Changes to a nanobody against a DUF2922 family protein

The target is a DUF2922 family protein from Bacillota.

Target sequence: MKVLELKFDTEIGKIVTISISDPKPNLTPDQIKTAMTAIIDSDVFHKEGYKFTAINQARIVARDVTEFDLMS

Starting nanobody, numbered sequentially along the chain: QVQLQESGGGLVQAGGSLRLSCTTSGFLSDFANLSWFRQAPGEEREFVGAIIVAFDFPDYADSVKGRFTISRDNAKNTFYLQMNSLKTEDTAVYYCAALKNRDDSGYPFPFEKYWGQGTQVTVSS

Backbone model:
């Protein structure tokens, strides 16, 4: 399972994360940057009541699981 | 010039449901986001929810999360706000909005925001 994390600076200095599960595989850095800039400019998603002021980071977090066969 | 038109507002009893529609004059895929706001008399405009088009990702204000759902029909150039479990505090004029890239190449990108005229939702006890 992959999660796209969009991290924003806020007007009070806290960093707020919007998390998107199972993001589309074809997302480019430019698409991510444009979408995050649009979120800031349109003043949507006032998480915890704080205005977003800048892009902090975007990353994909994935968890890989390897199970070992202990019954052989 | 993009035009947005809300419909579906009205009077509903608390606990009831209502679906708002926003029809756009352009393709929904041309927008960066598609959103709903509301404003009660004498109050500031309040964010309700939005779809981030590039991610096909909806998210909502905490006050409506779990009760309201945004969806869209790209073929009809229309997006919706399904409002369930309505409360008297949901009474407001509801506005749809859309954000579109301008053809400028600068960073940060200058976006153009378009608003509908608003539709009244009244929730009675």
């Amino acid at each position: 399972m992959k999660v796209l994390e969009l991290k924003f600076d806020t007007e009070i200095g806290k960093i707020v994360t919007i998390s998107i599960s199972d993001p589309k595989p074809n997302l480019t850095p430019d698409q991510i940057k444009t979408a995050m800039t649009a979120i800031i400019d349109s003043d949507v998603f006032h998480k915890e009541g704080y205005k977003f002021t800048a892009i902090n980071q975007a990353r994909i977090v994935a968890r890989d699981v390897t199970e070992f066969d202990l019954m052989s | 010039q993009v035009q947005l038109q809300e419909s579906g507002g009205g009077l509903v009893q608390a606990g009831g449901s209502l679906r708002l529609s926003c029809t756009t004059s352009g393709f929904l895929s041309d927008f960066a986001n598609l959103s709903w706001f509301r404003q009660a008399p004498g109050e500031e405009r309040e964010f309700v929810g939005a779809i981030i088009v590039a991610f096909d990702f909806p998210d909502y204000a905490d006050s409506v999360k779990g009760r309201f759902t945004i969806s869209r029909d790209n073929a009809k150039n229309t997006f919706y706000l399904q409002m369930n479990s309505l409360k008297t505090e949901d009474t407001a004029v509801y506005y749809c909005a859309a954000l579109k890239n301008r053809d400028d190449s600068g960073y940060p990108f200058p976006f153009e925001k378009y608003w509908g005229q608003g539709t009244q939702v009244t929730v009675s006890s």

Every structure and every effect on binding described here comes from computation, not from measurement.

What happens when the starting nanobody takes N33D in CDR1 with F55M and F57L in CDR2?

Prediction: Predicted binding is reduced, and the starting design remains the incumbent. Binder Asn33 hydrogen bonds to target Ser42. Binder Phe55 sits among the target's hydrophobic Leu4, Leu6, Ile20, Leu27, Ile32 and Ala35, while binder Phe57 rests on target Ile18 and Ile20. The mutant cannot be placed reliably, so its contacts are unknown, and no single change can be blamed.

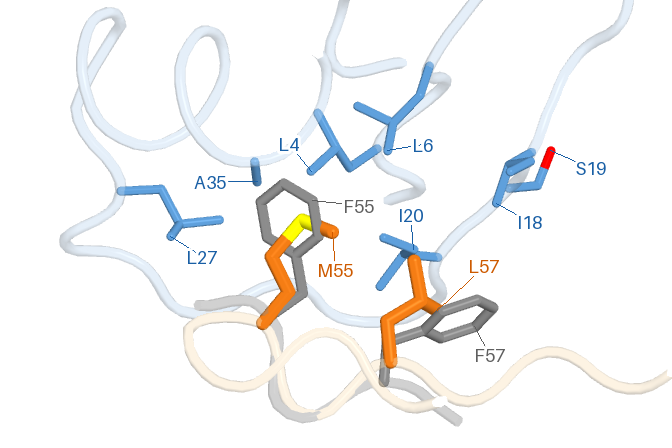
F55M and F57L overlaid on the earlier pose near target Leu6, Ile18 and Ile20, with old side chains gray, new ones orange and target residues blue. Throughout, dashed lines are the polar contacts of just the one model drawn; the description keeps to bonds found in a majority of the models.

How does L99F in CDR3 compare with the incumbent?

Prediction: It reduces predicted binding and is dropped. Binder Leu99 lies against Ala38 and Ser42 on the target helix. A rigid ring may be hard to accommodate in this design, but the mutant has no dependable pose to confirm that.

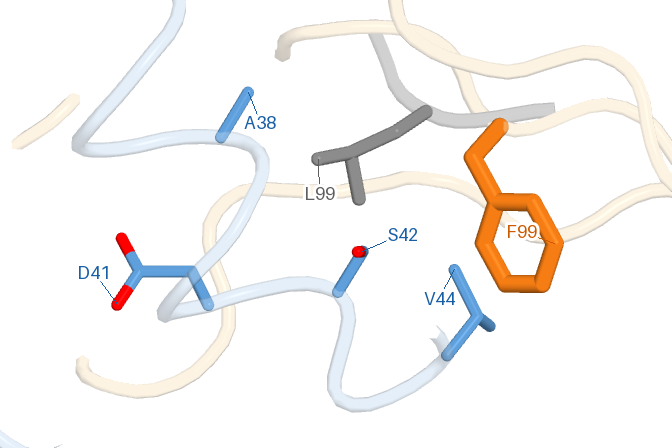
L99F beside target Ala38, Asp41 and Ser42.

What do N101L and Y107F, both in CDR3, do together?

Prediction: Predicted binding is essentially unchanged, so the incumbent stays. Binder Asn101 only grazes target Thr34, and binder Tyr107 leans on target Lys33. Neither replacement holds a lasting contact, and binder Leu99 loses target Ser42. These contacts appear to matter little here.

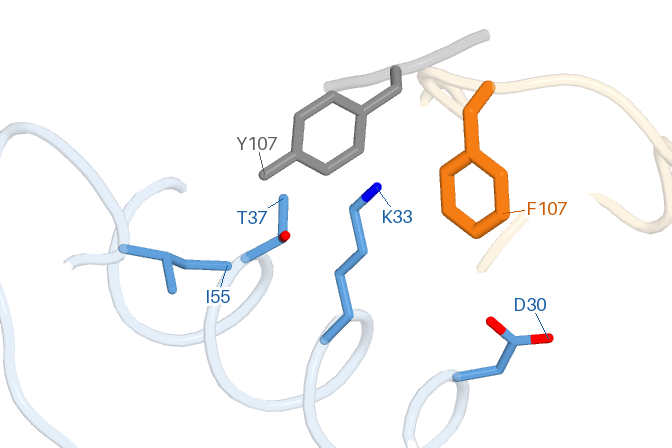
Y107F with target Asp30, Lys33 and Thr37.

What is the effect of N33I in CDR1?

Prediction: Predicted binding is improved, and this mutant becomes the incumbent. Binder Asn33 offered a hydrogen bond to target Ser42, whereas Ile33 packs against target Ala38 and Phe45. A polar amide pays a price to shed water, so a hydrophobic side chain probably suits these nonpolar neighbours better.

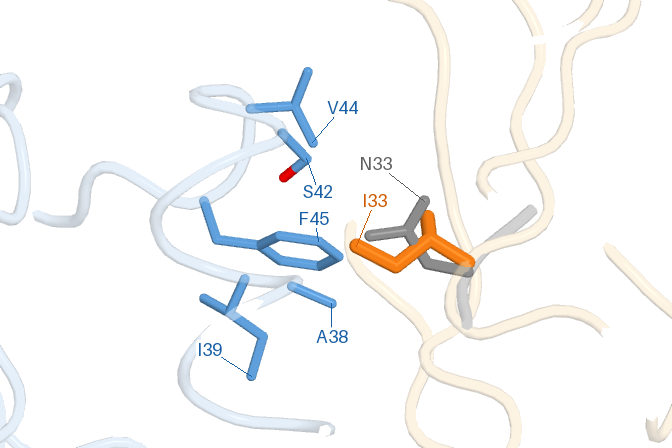
N33I among target Ala38, Ser42 and Phe45.

How does the design respond to K113Y in CDR3?

Prediction: The change improves predicted binding and is carried forward. In the incumbent, binder Lys113 has no stable partner. Tyr113 lies against target Ser42 and hydrogen bonds to its backbone, so the gain plausibly comes from pairing a broad ring with a polar group. Elsewhere, binder Ile33 gains target Ile39, while binder Ala50 loses target Phe45.

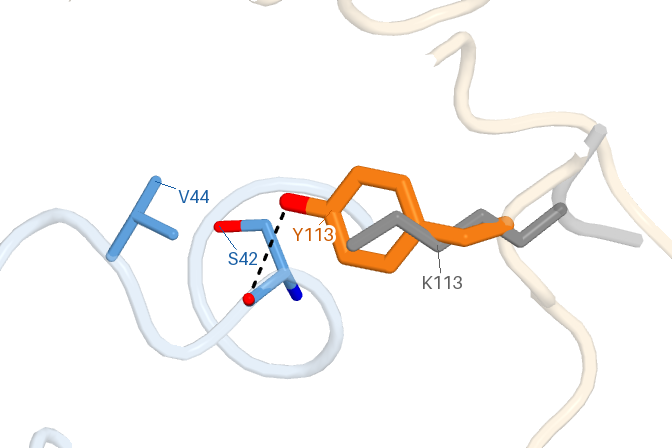
K113Y next to target Ser42 and Val44.

What follows from F57V in CDR2?

Prediction: Predicted binding is greatly reduced, so the binder keeps Phe57. Its ring spans Ile18 and Ile20 on a target strand, while valine reaches only Ile20. Binder Ile33 also loses target Ile39. Valine is hydrophobic too, which suggests that this position needs reach as well as nonpolar character.

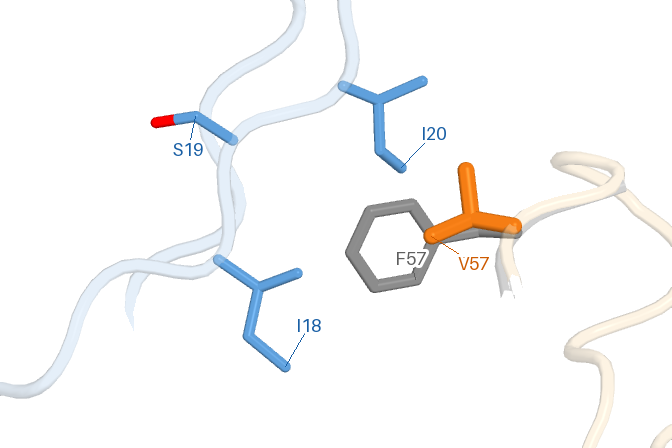
F57V against target Ile18, Ser19 and Ile20.

What if F57N in CDR2 is paired with F111Y in CDR3?

Prediction: The pair sharply reduces predicted binding and is discarded. Asparagine puts a polar group where binder Phe57 covered target Ile18 and Ile20. Tyrosine adds a hydroxyl where binder Phe111 lay on target Thr37, Ala38 and Asp41. No trustworthy pose emerges. The F57V result makes the lost ring a likely cause, but the share of F111Y is unknown.

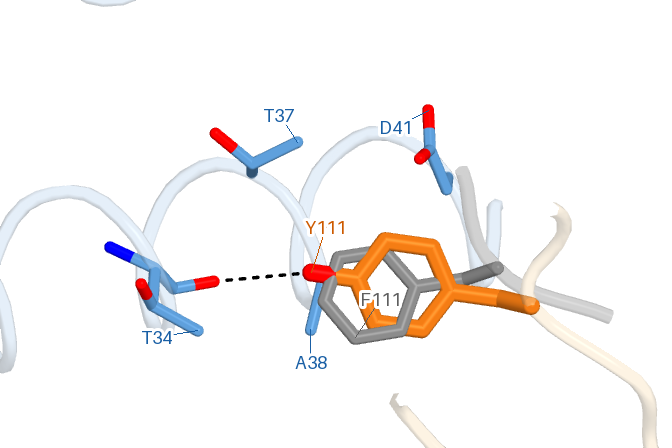
F111Y near target Thr37, Ala38 and Asp41.

How does F55M fare on its own?

Prediction: Predicted binding is greatly reduced, and the incumbent stands. Binder Met55 still meets target Leu6, Ile20, Ile32 and Ala35 but misses Leu4 and Leu27, which phenylalanine reached. Binder Ile33 loses target Ile39 as well. A slender, flexible chain probably fills this hydrophobic pocket less completely than a flat ring.

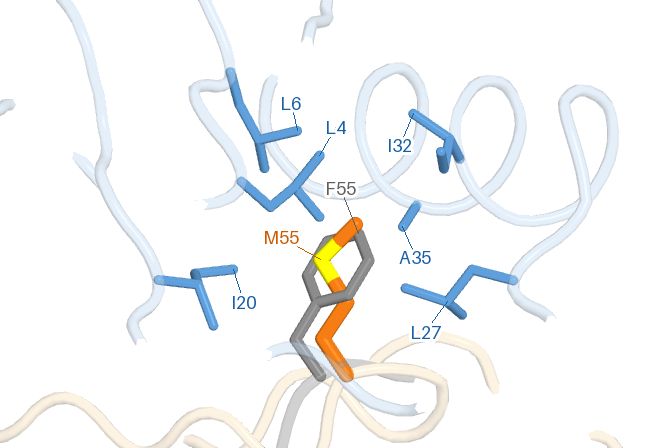
F55M among target Leu4, Leu6, Ile20, Leu27, Ile32 and Ala35.

What does F111S in CDR3 do?

Prediction: It reduces predicted binding and is not kept. Binder Ser111 touches target Asp41 and hydrogen bonds to it, but gives up the ring's contacts with target Thr37 and Ala38. The hydrogen bond from binder Tyr113 to target Ser42 also disappears. The new polar interaction apparently cannot repay these losses.

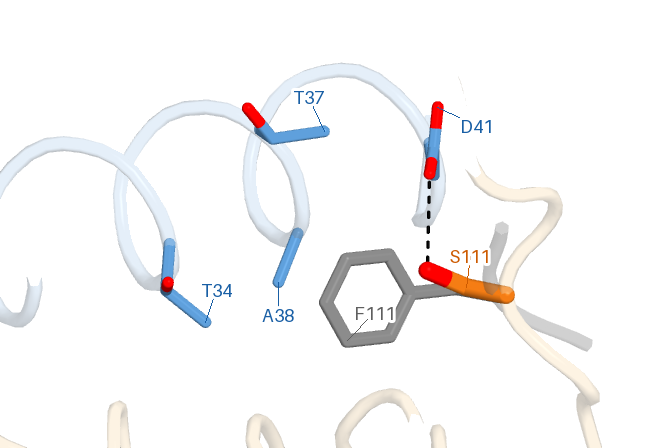
F111S beside target Thr37, Ala38 and Asp41.

Where does F55L in CDR2 leave the design?

Prediction: With predicted binding reduced, the change is dropped. Binder Leu55 retains target Ile20, Leu27 and Ala35 but lacks the ring's contacts with Leu4, Leu6 and Ile32. Binder Ile33 again parts from target Ile39. Leucine costs less than methionine did, a difference the contacts do not explain.

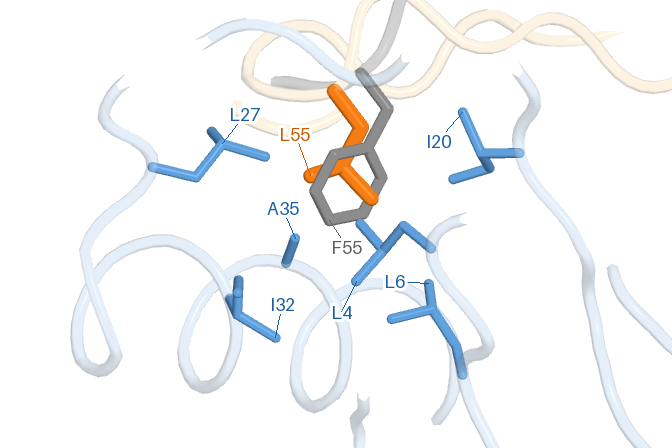
F55L with target Leu4, Leu6, Ile20, Leu27, Ile32 and Ala35.

What comes of I52R and D59G in CDR2 with F109V in CDR3?

Prediction: Predicted binding is strongly reduced, and none of the changes is kept. Binder Ile52 packs against target Ile39 and Phe45. Binder Asp59 touches that same Phe45 and forms a salt bridge with target Lys47, while binder Phe109 merely brushes target Asp41. Placing a charge against nonpolar residues and removing a salt bridge could both be costly, but the mutant's position is too uncertain to tell.

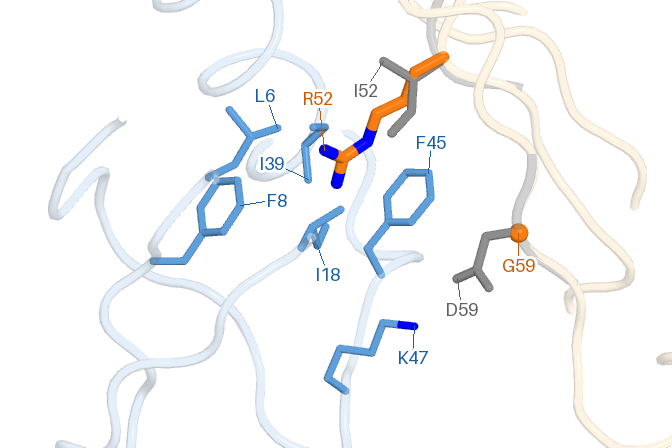
I52R and D59G overlaid on the earlier pose near target Ile39, Phe45 and Lys47.

How do A54V in CDR2 and N101R in CDR3 affect the design?

Prediction: Together they improve predicted binding, giving a new incumbent. Binder Ala54 only skims target Lys24, Leu27 and Ala35, whereas Val54 settles against Gln31 on the target helix. Binder position 101 has no persistent contact before or after. Valine's added packing is a plausible explanation, though neither change is tested alone.

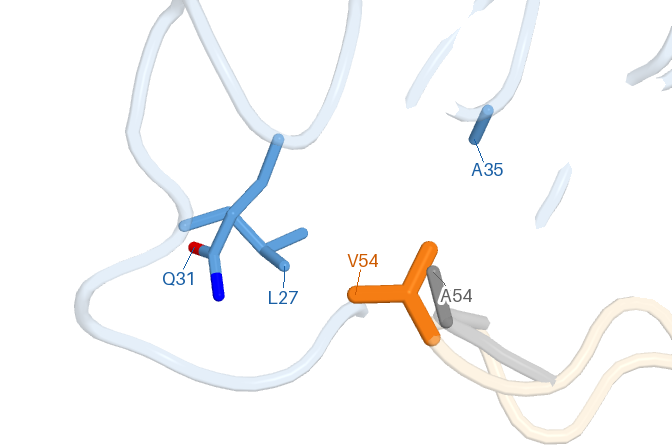
A54V near target Leu27, Gln31 and Ala35.

What happens with F111N and Y113F, both in CDR3?

Prediction: Predicted binding is greatly reduced, and the incumbent stays. Binder Asn111 keeps contact with target Asp41 but loses Thr37, Ala38 and a backbone hydrogen bond to Asp41. Binder Phe113, lacking the hydroxyl, trades the hydrogen bond and packing at target Ser42 for contact with Val44. Binder Ala50 regains target Phe45, while binder Ile33 loses target Ile39. Both changes appear to loosen the hold on the helix.

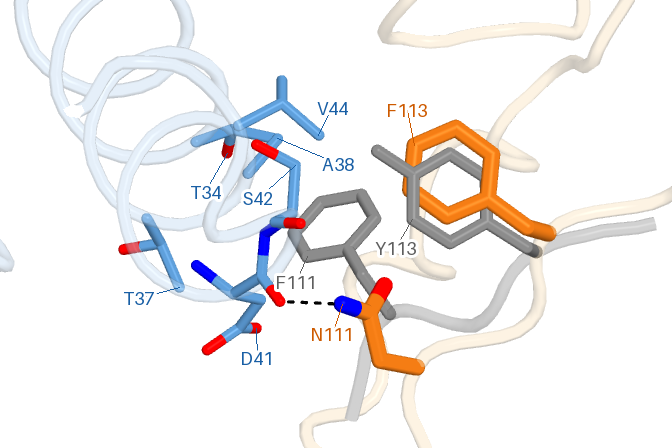
F111N and Y113F along target Thr37, Ala38, Asp41, Ser42 and Val44.

How does a mutant with F55W in CDR2 and P110Y in CDR3 compare?

Prediction: Its predicted binding is reduced, so it is set aside. Binder Trp55 keeps phenylalanine's partners except target Ile32. Binder Pro110 grazed target Asp41, and Tyr110 finds no steady partner. Binder Val54 moves from target Gln31 to Leu27, and binder Tyr107 and Phe109 pick up target Lys33. Binder Ile33 loses target Ile39, and binder Tyr113 loses its hydrogen bond. Either the larger ring or the loss of proline's rigidity could drive this rearrangement.

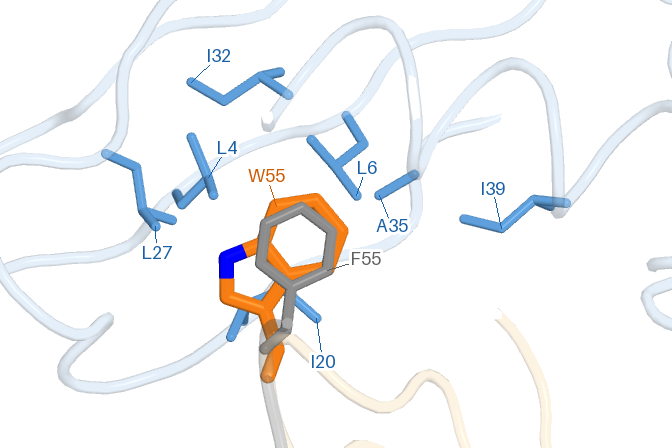
F55W among target Leu4, Leu6, Ile20, Leu27 and Ile32.

What is the result of V54Y in CDR2?

Prediction: Predicted binding is reduced, and the binder retains Val54. Tyrosine keeps valine's contact with target Gln31 and adds Thr34 and Ala35, so the contacts do not account for the result. Touching more of the target does not guarantee a better fit.

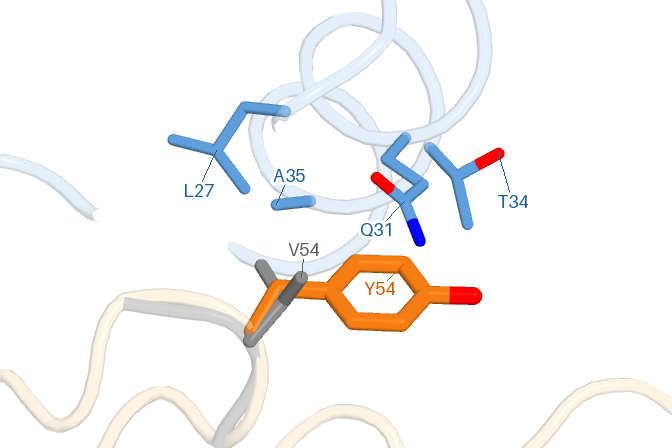
V54Y beside target Gln31, Thr34 and Ala35.

What do L99F, D104T and F109P, all in CDR3, do in combination?

Prediction: They improve predicted binding, and the mutant becomes the incumbent. Binder Phe99 keeps leucine's contacts with target Ala38 and Ser42 and adds Asp41, although binder Ile33 loses target Ile39. Binder positions 104 and 109 make no lasting contact before or after. L99F alone reduced predicted binding in the starting design, so any benefit from the ring seems to depend on context, perhaps the changes already adopted or a loop reshaped by proline.

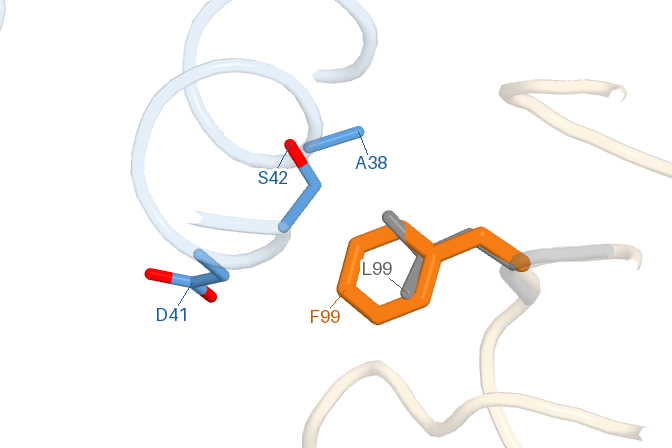
L99F against target Ala38, Asp41 and Ser42.

How does the design respond to V53Y, V54E and F55V in CDR2?

Prediction: Predicted binding is greatly reduced, and the changes are discarded. Binder Tyr53 loses valine's faint touch on target Lys24. Binder Glu54 only skims target Lys24 and Gln31, where valine made a backbone hydrogen bond and a packing contact, respectively. Binder Val55 reaches only Leu27 in the target pocket. The pose shifts: binder Phe57 leaves target Ile18 for Leu4 and Leu6, binder Ile52 gains target Ala35, and binder Phe99 loses target Ala38 and Asp41. The vacated pocket is a likely contributor, though the changes cannot be separated.

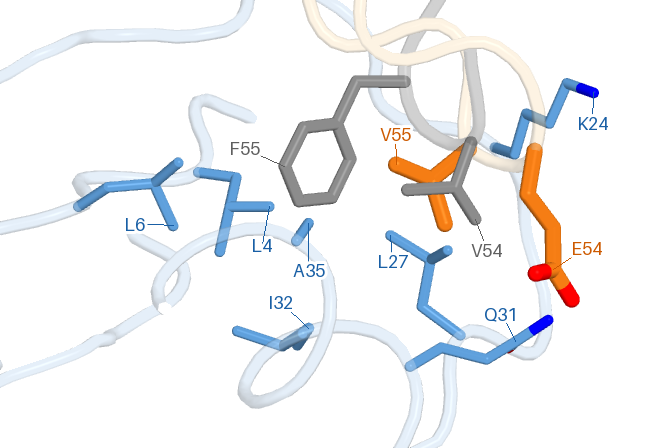
F55V and V54E near target Leu4, Leu6, Lys24, Leu27 and Gln31.

What is the effect of F111I in CDR3?

Prediction: The change sharply reduces predicted binding, so the binder keeps Phe111. Isoleucine touches target Asp41 but leaves Thr37 and Ala38, suggesting that hydrophobicity cannot replace the ring's shape and reach. Serine cost less here in an earlier incumbent, possibly because it could hydrogen bond to target Asp41.

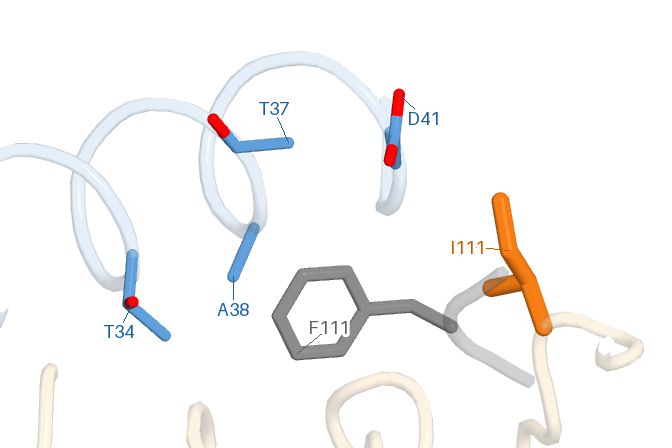
F111I with target Thr37, Ala38 and Asp41.

The best design overall carries N33I, A54V, L99F, N101R, D104T, F109P and K113Y. Its predicted binding is greatly improved over the start, and its interface is modelled with confidence.

Final sequence: QVQLQESGGGLVQAGGSLRLSCTTSGFLSDFAILSWFRQAPGEEREFVGAIIVVFDFPDYADSVKGRFTISRDNAKNTFYLQMNSLKTEDTAVYYCAAFKRRDTSGYPPPFEYYWGQGTQVTVSS

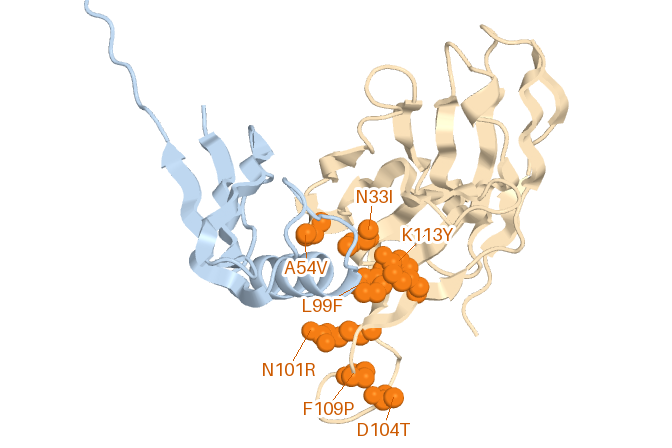
The final complex, with the target pale blue, the binder pale orange and side chains that differ from the start as orange spheres.

Against this target, the predictions favor a largely hydrophobic interface carried by binder Phe55, Phe57 and Phe111. Phe55 fills the pocket between the target's strands and helix, Phe57 covers target Ile18 and Ile20, and Phe111 lies along target Thr37, Ala38 and Asp41. Every mutant that replaces one of these rings has reduced predicted binding.

Around them, the predictions favor isoleucine at binder position 33, facing target Ala38 and Phe45, and tyrosine at 113, hydrogen bonded to the backbone of target Ser42. A compact valine suits binder position 54, and phenylalanine can suit 99, though each is adopted only alongside other changes. Binder Ala50, Ile52 and Asp59 meet target Phe45, and the binder's framework residues Phe37 and Phe47 cover target Val44, but none of these is tested alone.

The predictions argue against smaller or polar side chains at binder positions 55, 57 and 111, and against a bulky tyrosine at 54. Less certainly, they also disfavor a charge at 52 and the loss of the hydroxyl at 113.